# Fitting a nanobody to a Streptomyces carrier domain

The surface this nanobody covers is made of helices and their connecting loops, with a mix of nonpolar, polar and charged side chains. It belongs to the target, a carrier domain-containing protein from Streptomyces.

Target sequence: MTVHQEPRSDTERLVAEIWQEVLGIDGVGAHDNFFELGGHSLLATQVANKIDLLTDVQIDLKFFFRNPTVADLARHLLDLLREES

Starting nanobody: QVQLQESGGGLVQAGSSLRLACAATGSLADFDLVGWYRQAPGKQRGMVAIIIDKDELRYADSVKGRFTISRDNAKNTVYLQMNSLKPEDTATYYCHALKDLDGNSFSNVEDYWGQGTQVTVSS

Co-folded model of the target and the binder:
Amino acid sequence: MTVHQEPRSDTERLVAEIWQEVLGIDGVGAHDNFFELGGHSLLATQVANKIDLLTDVQIDLKFFFRNPTVADLARHLLDLLREES
Amino acid sequence: QVQLQESGGGLVQAGSSLRLACAATGSLADFDLVGWYRQAPGKQRGMVAIIIDKDELRYADSVKGRFTISRDNAKNTVYLQMNSLKPEDTATYYCHALKDLDGNSFSNVEDYWGQGTQVTVSS
Repeated sequence: MTVHQEPRSDTERLVAEIWQEVLGIDGVGAHDNFFELGGHSLLATQVANKIDLLTDVQIDLKFFFRNPTVADLARHLLDLLREES
Repeated sequence: QVQLQESGGGLVQAGSSLRLACAATGSLADFDLVGWYRQAPGKQRGMVAIIIDKDELRYADSVKGRFTISRDNAKNTVYLQMNSLKPEDTATYYCHALKDLDGNSFSNVEDYWGQGTQVTVSS
């Protein structure tokens, strides 16, 4: 039961919810690192697949390892979604 | 196919050092990520240190300044130097290697884990 910095946008909330489902935890904050929360390659693949299913956006796995926070991934996802409009 | 074999674990007192080694039966230089994870009883497996591609290092905050990851490509071995060990470092340590076969696809990944080596740090 830990409350950290809350996700600030709808995109950050979506990413945090996906991580909570995949990792089996609650309270994922915007600056939490996926791989320090218990994530690893198989779980990162599951996150990317859920994002692809929900948004039709494909996230590069190495990008995720390099930029492993909710905020980083949400910003990247939002940028890619805006390119389609 | 690649097999990973960890060694170097043991029981030590707080403040001690250990060096873990992970020997591979194939070429680790071709892998996109190699590194170390750990799991204590009742906790999830978590990243300790990884090498991305050939030279980008990432460490968990809890081990920065104390642990150093390195590799010897000639021996296909990845090392974890663990200094200033604390009781909370007690865990099974696993070697991990990952290759993304498609470069742009998350659905075609080879990843390999070792069997784990136990590190126990007593006060």

All structures and binding outcomes here come from computation, not measurement. Each step mutates the current lead, the best binder so far. Residues are numbered sequentially along each chain, and CDR1, CDR2 and CDR3 are the nanobody's variable loops.

## Step 1: I52L and F106I

Is binding preserved, improved or reduced following I52L and F106I?

Prediction: Reduced. In the starting design, I52 in CDR2 rests against target F65 and R66, while F106 in CDR3 covers target T45, A48, D60 and L61. The variant has no reliable bound model, so its contacts cannot explain the loss.

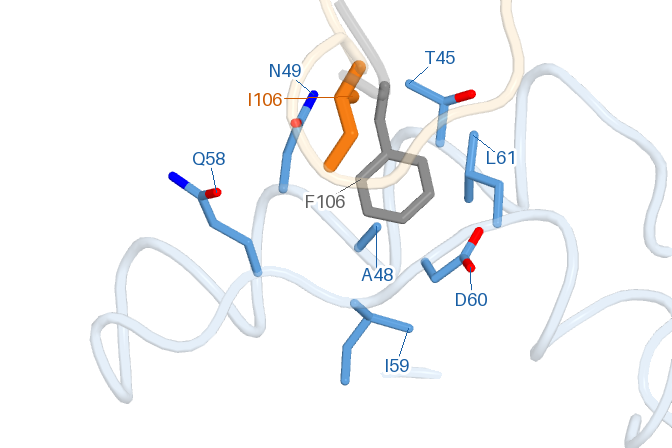
F106I, with the old side chain in gray, the new one in orange, and target residues including T45, A48 and L61 in blue. These views use one predicted model apiece and draw its polar contacts as dashes; the text goes by what most predictions agree on, which may be fewer bonds.

## Step 2: L33F and Y59W

True or false: relative to the current lead, L33F with Y59W would favor binding.

Prediction: False; binding would be about the same. In CDR1, the larger F33 extends from target F65 to L61 and K62, while binder W59 finds no lasting partner. Losses elsewhere, including binder M47's backbone hydrogen bond to target F35, may offset the extra contact. Neither mutation is kept.

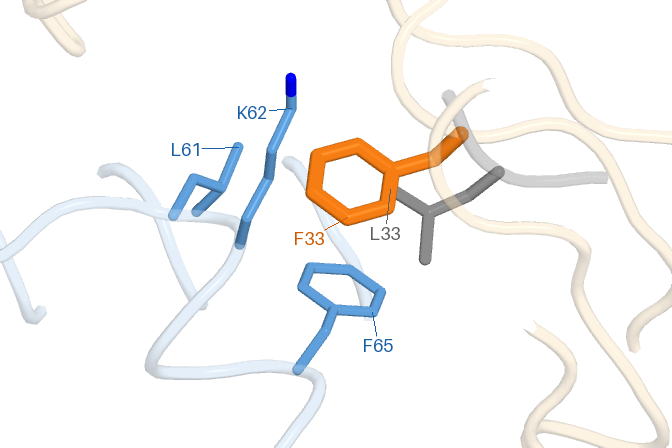
L33F beside target L61, K62 and F65.

## Step 3: D32N and R58S

Which direction does affinity move with D32N and R58S?

Prediction: Downward. Binder D32 forms a salt bridge with target K62, whereas binder R58 only grazes target F65 and R66. Neutralizing D32 is a plausible cause, but the variant cannot be placed with confidence.

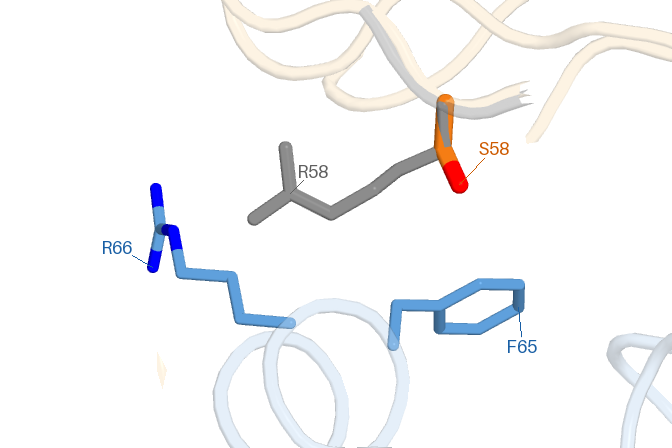
R58S overlaid on the earlier design's pose, near target F65 and R66.

## Step 4: I52W, R58W and L98K

Does the I52W, R58W, L98K variant show enhanced affinity over the current lead?

Prediction: No, diminished. Two bulky rings arrive beside target F65 and R66, and a charge replaces the leucine lying against target S41 and L61. Either crowding or burying a charge could hurt; no dependable pose distinguishes them.

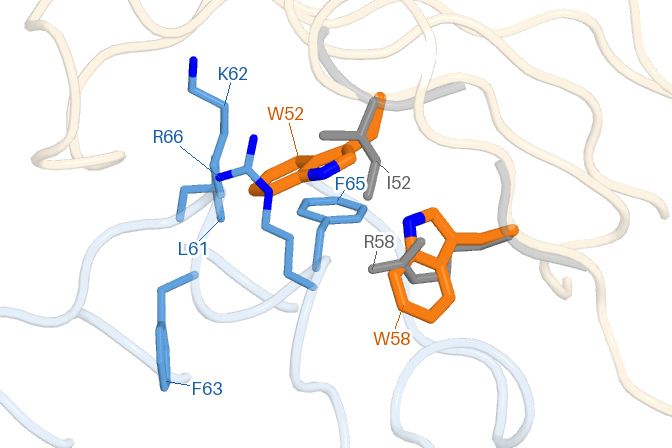
R58W and I52W overlaid on the earlier pose, near target K62, F65 and R66.

## Step 5: L98V

Is this binder improved by L98V?

Prediction: It appears so. The shorter valine stays against target S41 but lets go of L61, and binder D111 gains contact with target L42. A compact nonpolar residue may help CDR3 settle. This variant becomes the current lead.

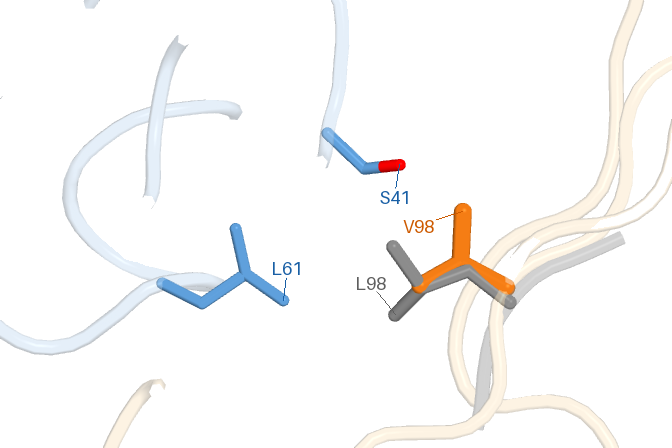
L98V beside target S41 and L61.

## Step 6: E56R, N104R and D111E

Is binding preserved, improved or reduced following E56R, N104R and D111E?

Prediction: Greatly reduced. In the lead, E56 pairs with target R66, N104 brushes target D60, and D111 hydrogen-bonds to target S41. No trustworthy pose emerges, but reversing the charge at 56 could repel the target's arginine, and lengthening 111 could misplace its acid group.

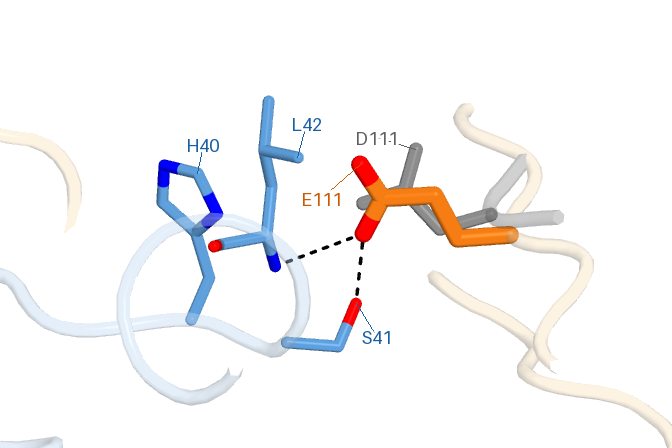
D111E beside target H40, S41 and L42.

## Step 7: D32Y, I52R and V109L

True or false: D32Y, I52R and V109L together would favor binding.

Prediction: False; they would strongly disfavor it. The binder loses an acid paired with target K62 and puts an arginine where I52 meets target K62 and R66. Binder V109 only skims target T45 and L61 beforehand. Charge mismatch is a reasonable guess, though the variant's placement is uncertain.

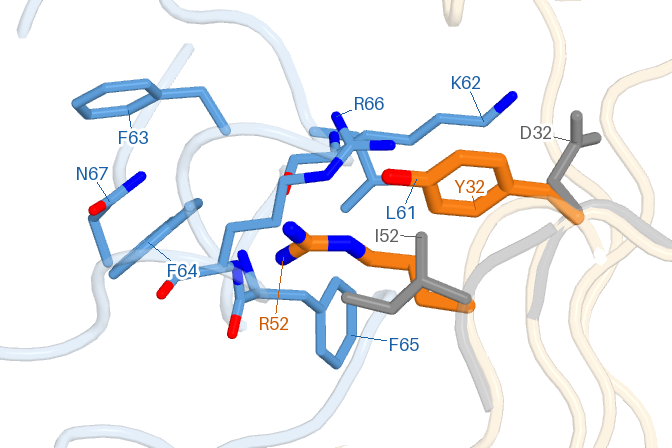
I52R and D32Y overlaid on the earlier pose, near target K62, F65 and R66.

## Step 8: D111M

Which direction does affinity move with D111M?

Prediction: Sharply downward. The aspartate hydrogen-bonds to target S41 and leans on L42; with methionine, no convincing complex emerges. This lone mutation suggests that the site prefers a short acidic side chain.

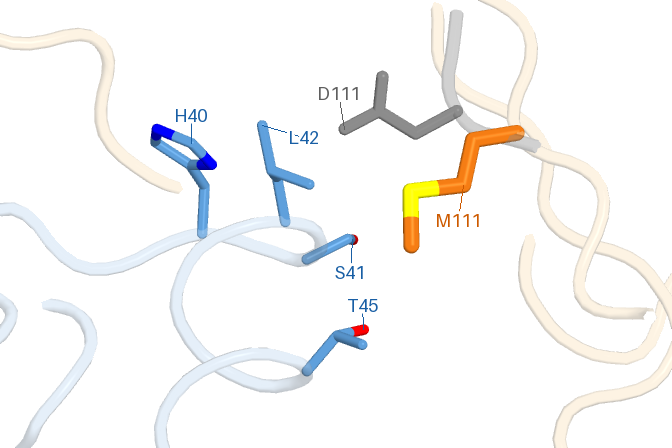
D111M near target H40, S41, L42 and T45.

## Step 9: R58K and F106L

Does the R58K, F106L variant show enhanced affinity?

Prediction: No, comparable. Binder K58 preserves a hydrogen bond to the backbone of target R66. L106 retains target T45, A48 and L61, trading I59 and D60 for N49. Both swaps conserve side-chain character, and the lead stays unchanged.

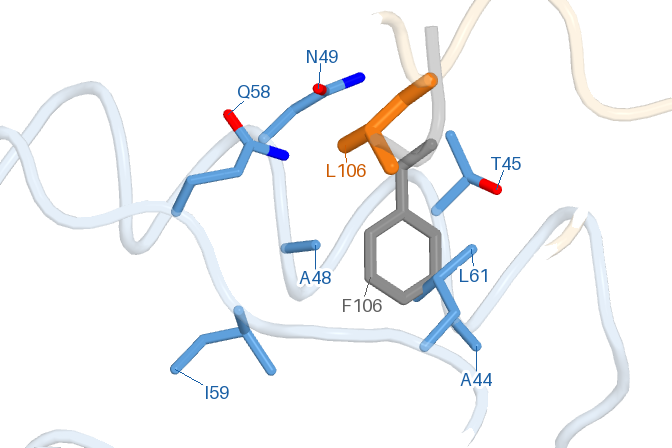
F106L among target T45, A48, N49 and L61.

## Step 10: L33I and S105L

Is this binder improved by L33I and S105L?

Prediction: It appears so. I33 keeps leucine's contact with target F65, and position 105, previously unengaged, now grazes target Q58. Binder F106 also reaches target F64. Subtly better packing may be responsible, though neither mutation can be credited alone. Both join the lead.

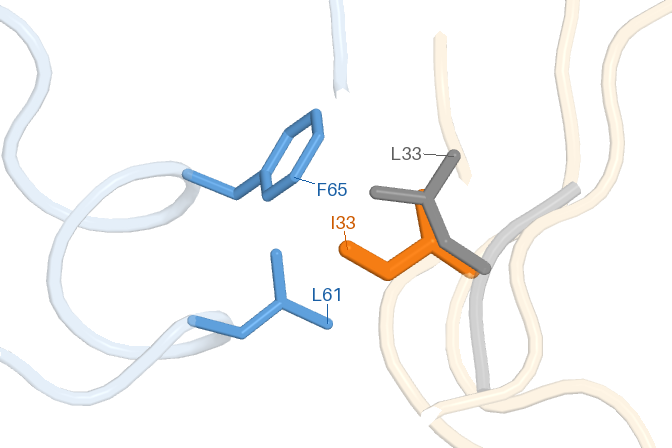
L33I beside target L61 and F65.

## Step 11: I52L, D100E and V109S

Is binding preserved, improved or reduced following I52L, D100E and V109S?

Prediction: Greatly reduced. L52 holds target F65 but loses K62 and R66. Binder position 100 leaves target L61 and brings its negative charge near target D60, while S109 scarcely reaches target T45. Binder F106 also loses target A44, D60 and L61. Poorer packing and repulsion may both contribute.

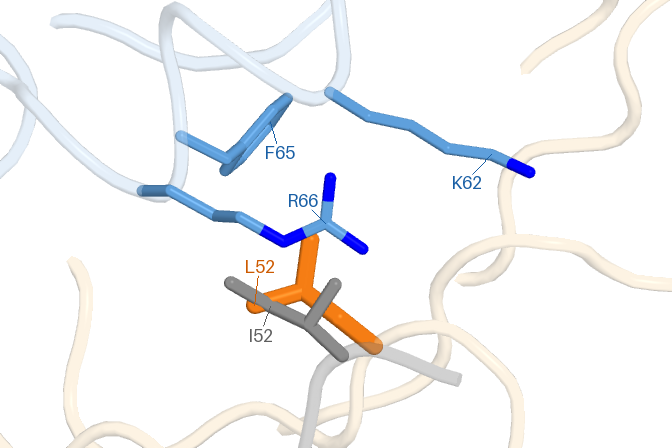
I52L beside target K62, F65 and R66.

## Step 12: F31M, N104G and S107R

True or false: relative to the current lead, F31M, N104G and S107R would favor binding.

Prediction: False; binding would be essentially unaffected. R107 gains a salt bridge with target D52, but G104 gives up asparagine's packing on target D60 and K62, along with a backbone hydrogen bond to L61. Binder position 31 remains unengaged. Gain and loss may cancel, and nothing is carried forward.

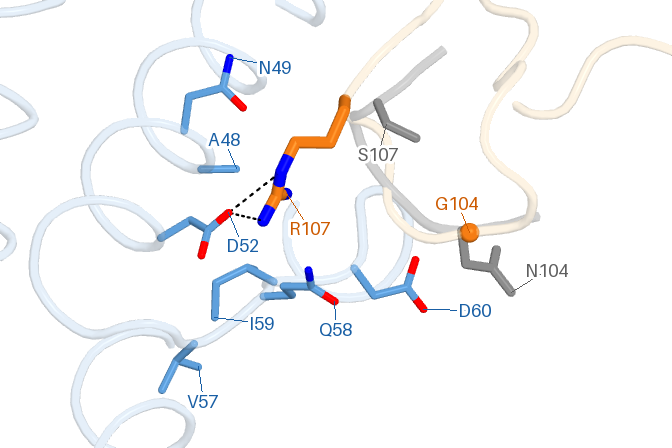
N104G and S107R near target D52, Q58 and D60.

## Step 13: E56R, F106N and V109I

Which direction does affinity move with E56R, F106N and V109I?

Prediction: Steeply downward. Binder F106 fills a largely nonpolar patch including target A44, A48, I59, L61 and F64, probably a poor home for asparagine. E56R again removes a partner of target R66, and V109I alters a marginal contact. Without a credible pose, the cause remains uncertain.

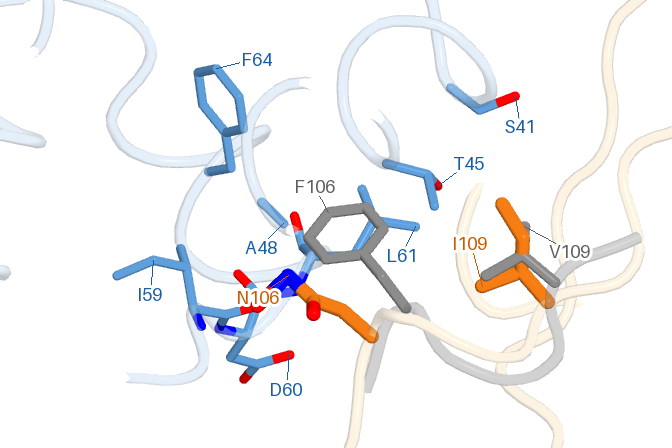
F106N and V109I near target T45, A48, L61 and F64.

## Step 14: N104G, F106L and S107R

Does the N104G, F106L, S107R variant show enhanced affinity?

Prediction: Yes, enhanced. L106 covers most of phenylalanine's patch and adds a backbone hydrogen bond with target I59, while G104 keeps the one with target L61. R107 only brushes the target around D52.

Each mutation also appears in step 9 or 12 without a predicted gain, so the combination may matter: flexible glycine could help the leucine and its backbone fit together against the target. All three enter the lead.

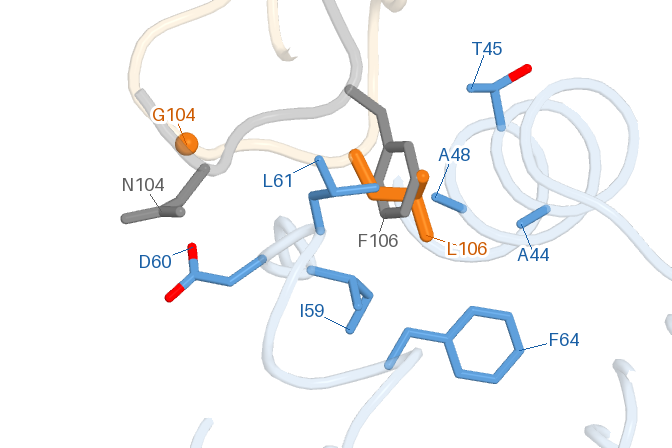
F106L and N104G beside target A48, I59, L61 and F64.

## Step 15: D100S and V109I

Is this binder improved by D100S and V109I?

Prediction: It appears so. The larger I109 spreads from target T45 onto S41 and L42. S100, like the aspartate, hardly meets target L61, but removes a negative charge from the vicinity of target D60. Either effect could help, and both mutations are kept.

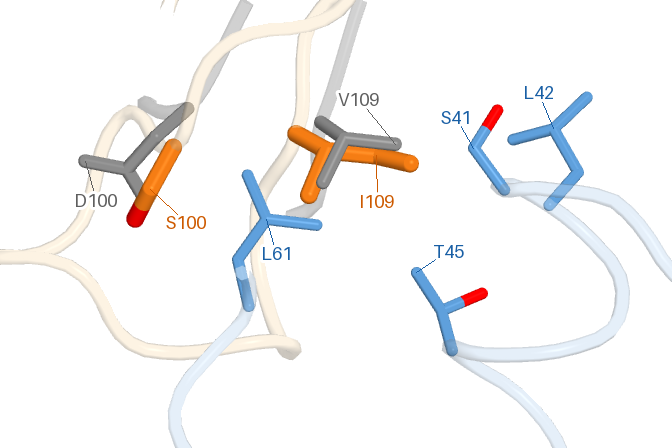
V109I and D100S near target S41, L42, T45 and L61.

## Step 16: S100G and D111S

Is binding preserved, improved or reduced following S100G and D111S?

Prediction: Greatly reduced. S111 still hydrogen-bonds to target S41, but lacks aspartate's charge and its contact with target L42. G100 loses a faint touch on target L61 and may loosen the loop. Retaining the hydrogen bond appears insufficient here.

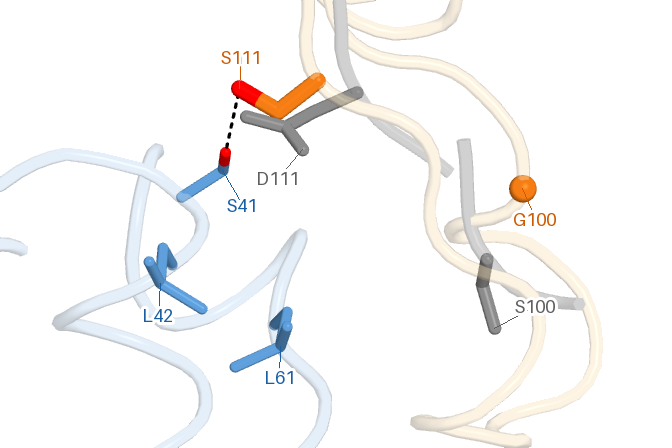
D111S and S100G near target S41, L42 and L61.

## Step 17: R107K and D111G

True or false: R107K with D111G would favor binding.

Prediction: False; it would disfavor binding. K107 turns glancing contacts into a salt bridge with target D52 and a hydrogen bond to Q58. G111, however, abandons target S41 and L42, which probably outweighs those gains.

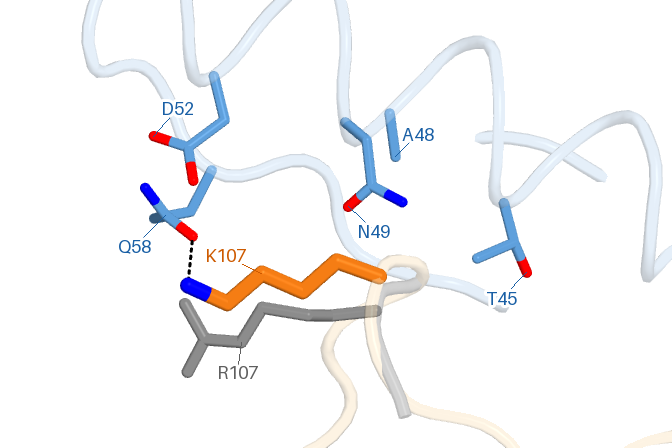
R107K near target N49, D52 and Q58.

## Step 18: I33V and L105F

Which direction does affinity move with I33V and L105F?

Prediction: Nowhere much; it stays about level. The smaller V33 keeps target F65 but loses L61, and F105 lies against target Q58 as leucine does. These nonpolar swaps seem tolerated, but are not adopted.

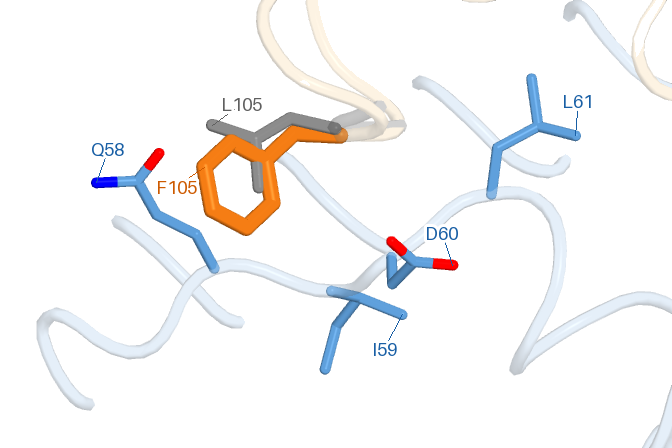
L105F beside target Q58, I59, D60 and L61.

## Step 19: I52Q, D53W and K99M

Does the I52Q, D53W, K99M variant show enhanced affinity?

Prediction: No, greatly diminished. Binder D53 forms salt bridges with target K62 and R66, with binder I52 packed alongside; K99 merely grazes target L61. Losing both the acid and its nonpolar neighbor is a likely cause, although the new pose is unresolved.

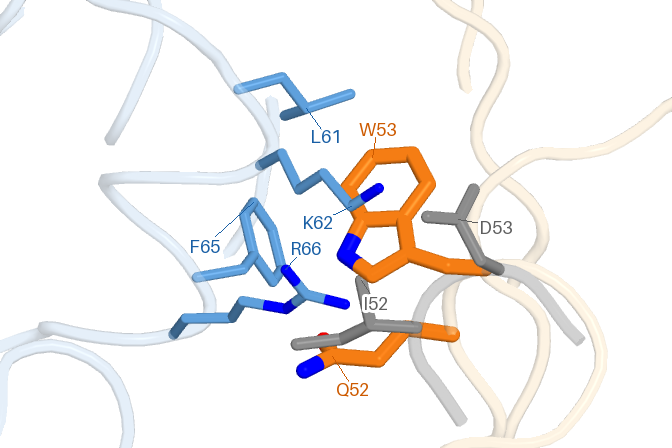
D53W and I52Q near target K62, F65 and R66.

## What this target wants from a binder

The best design comes from step 15 and is predicted to bind far better than the start. It carries L33I, L98V, D100S, N104G, S105L, F106L, S107R and V109I.

Final sequence: QVQLQESGGGLVQAGSSLRLACAATGSLADFDIVGWYRQAPGKQRGMVAIIIDKDELRYADSVKGRFTISRDNAKNTVYLQMNSLKPEDTATYYCHAVKSLDGGLLRNIEDYWGQGTQVTVSS

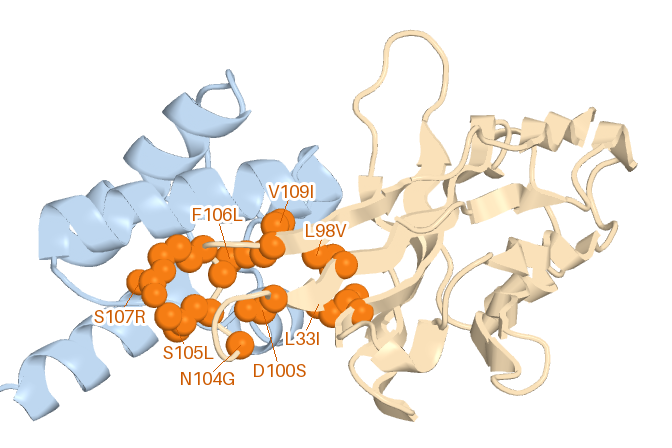
The final complex, with the target pale blue, the binder pale orange, and side chains that differ from the start as orange spheres.

The predictions favor acids at binder positions 32, 53 and 56 facing target K62 and R66, with isoleucines at 33, 50 and 52 against target F65. Binder framework residues Y37, M47 and W113, never varied here, cover target H40 and F35.

In CDR3, they favor compact V98 against target S41, I109 across target S41, L42 and T45, and L106 in the nonpolar patch, accompanied by G104 and backbone hydrogen bonds to target I59 and L61. Aspartate is preferred at 111, beside target S41 and L42.

They disfavor replacing binder D111 or I52, removing the acids that face the target's basic residues, and making 106 polar. Of these cautions, only the one for D111 is supported by an isolated mutation; the others are inferred from combinations.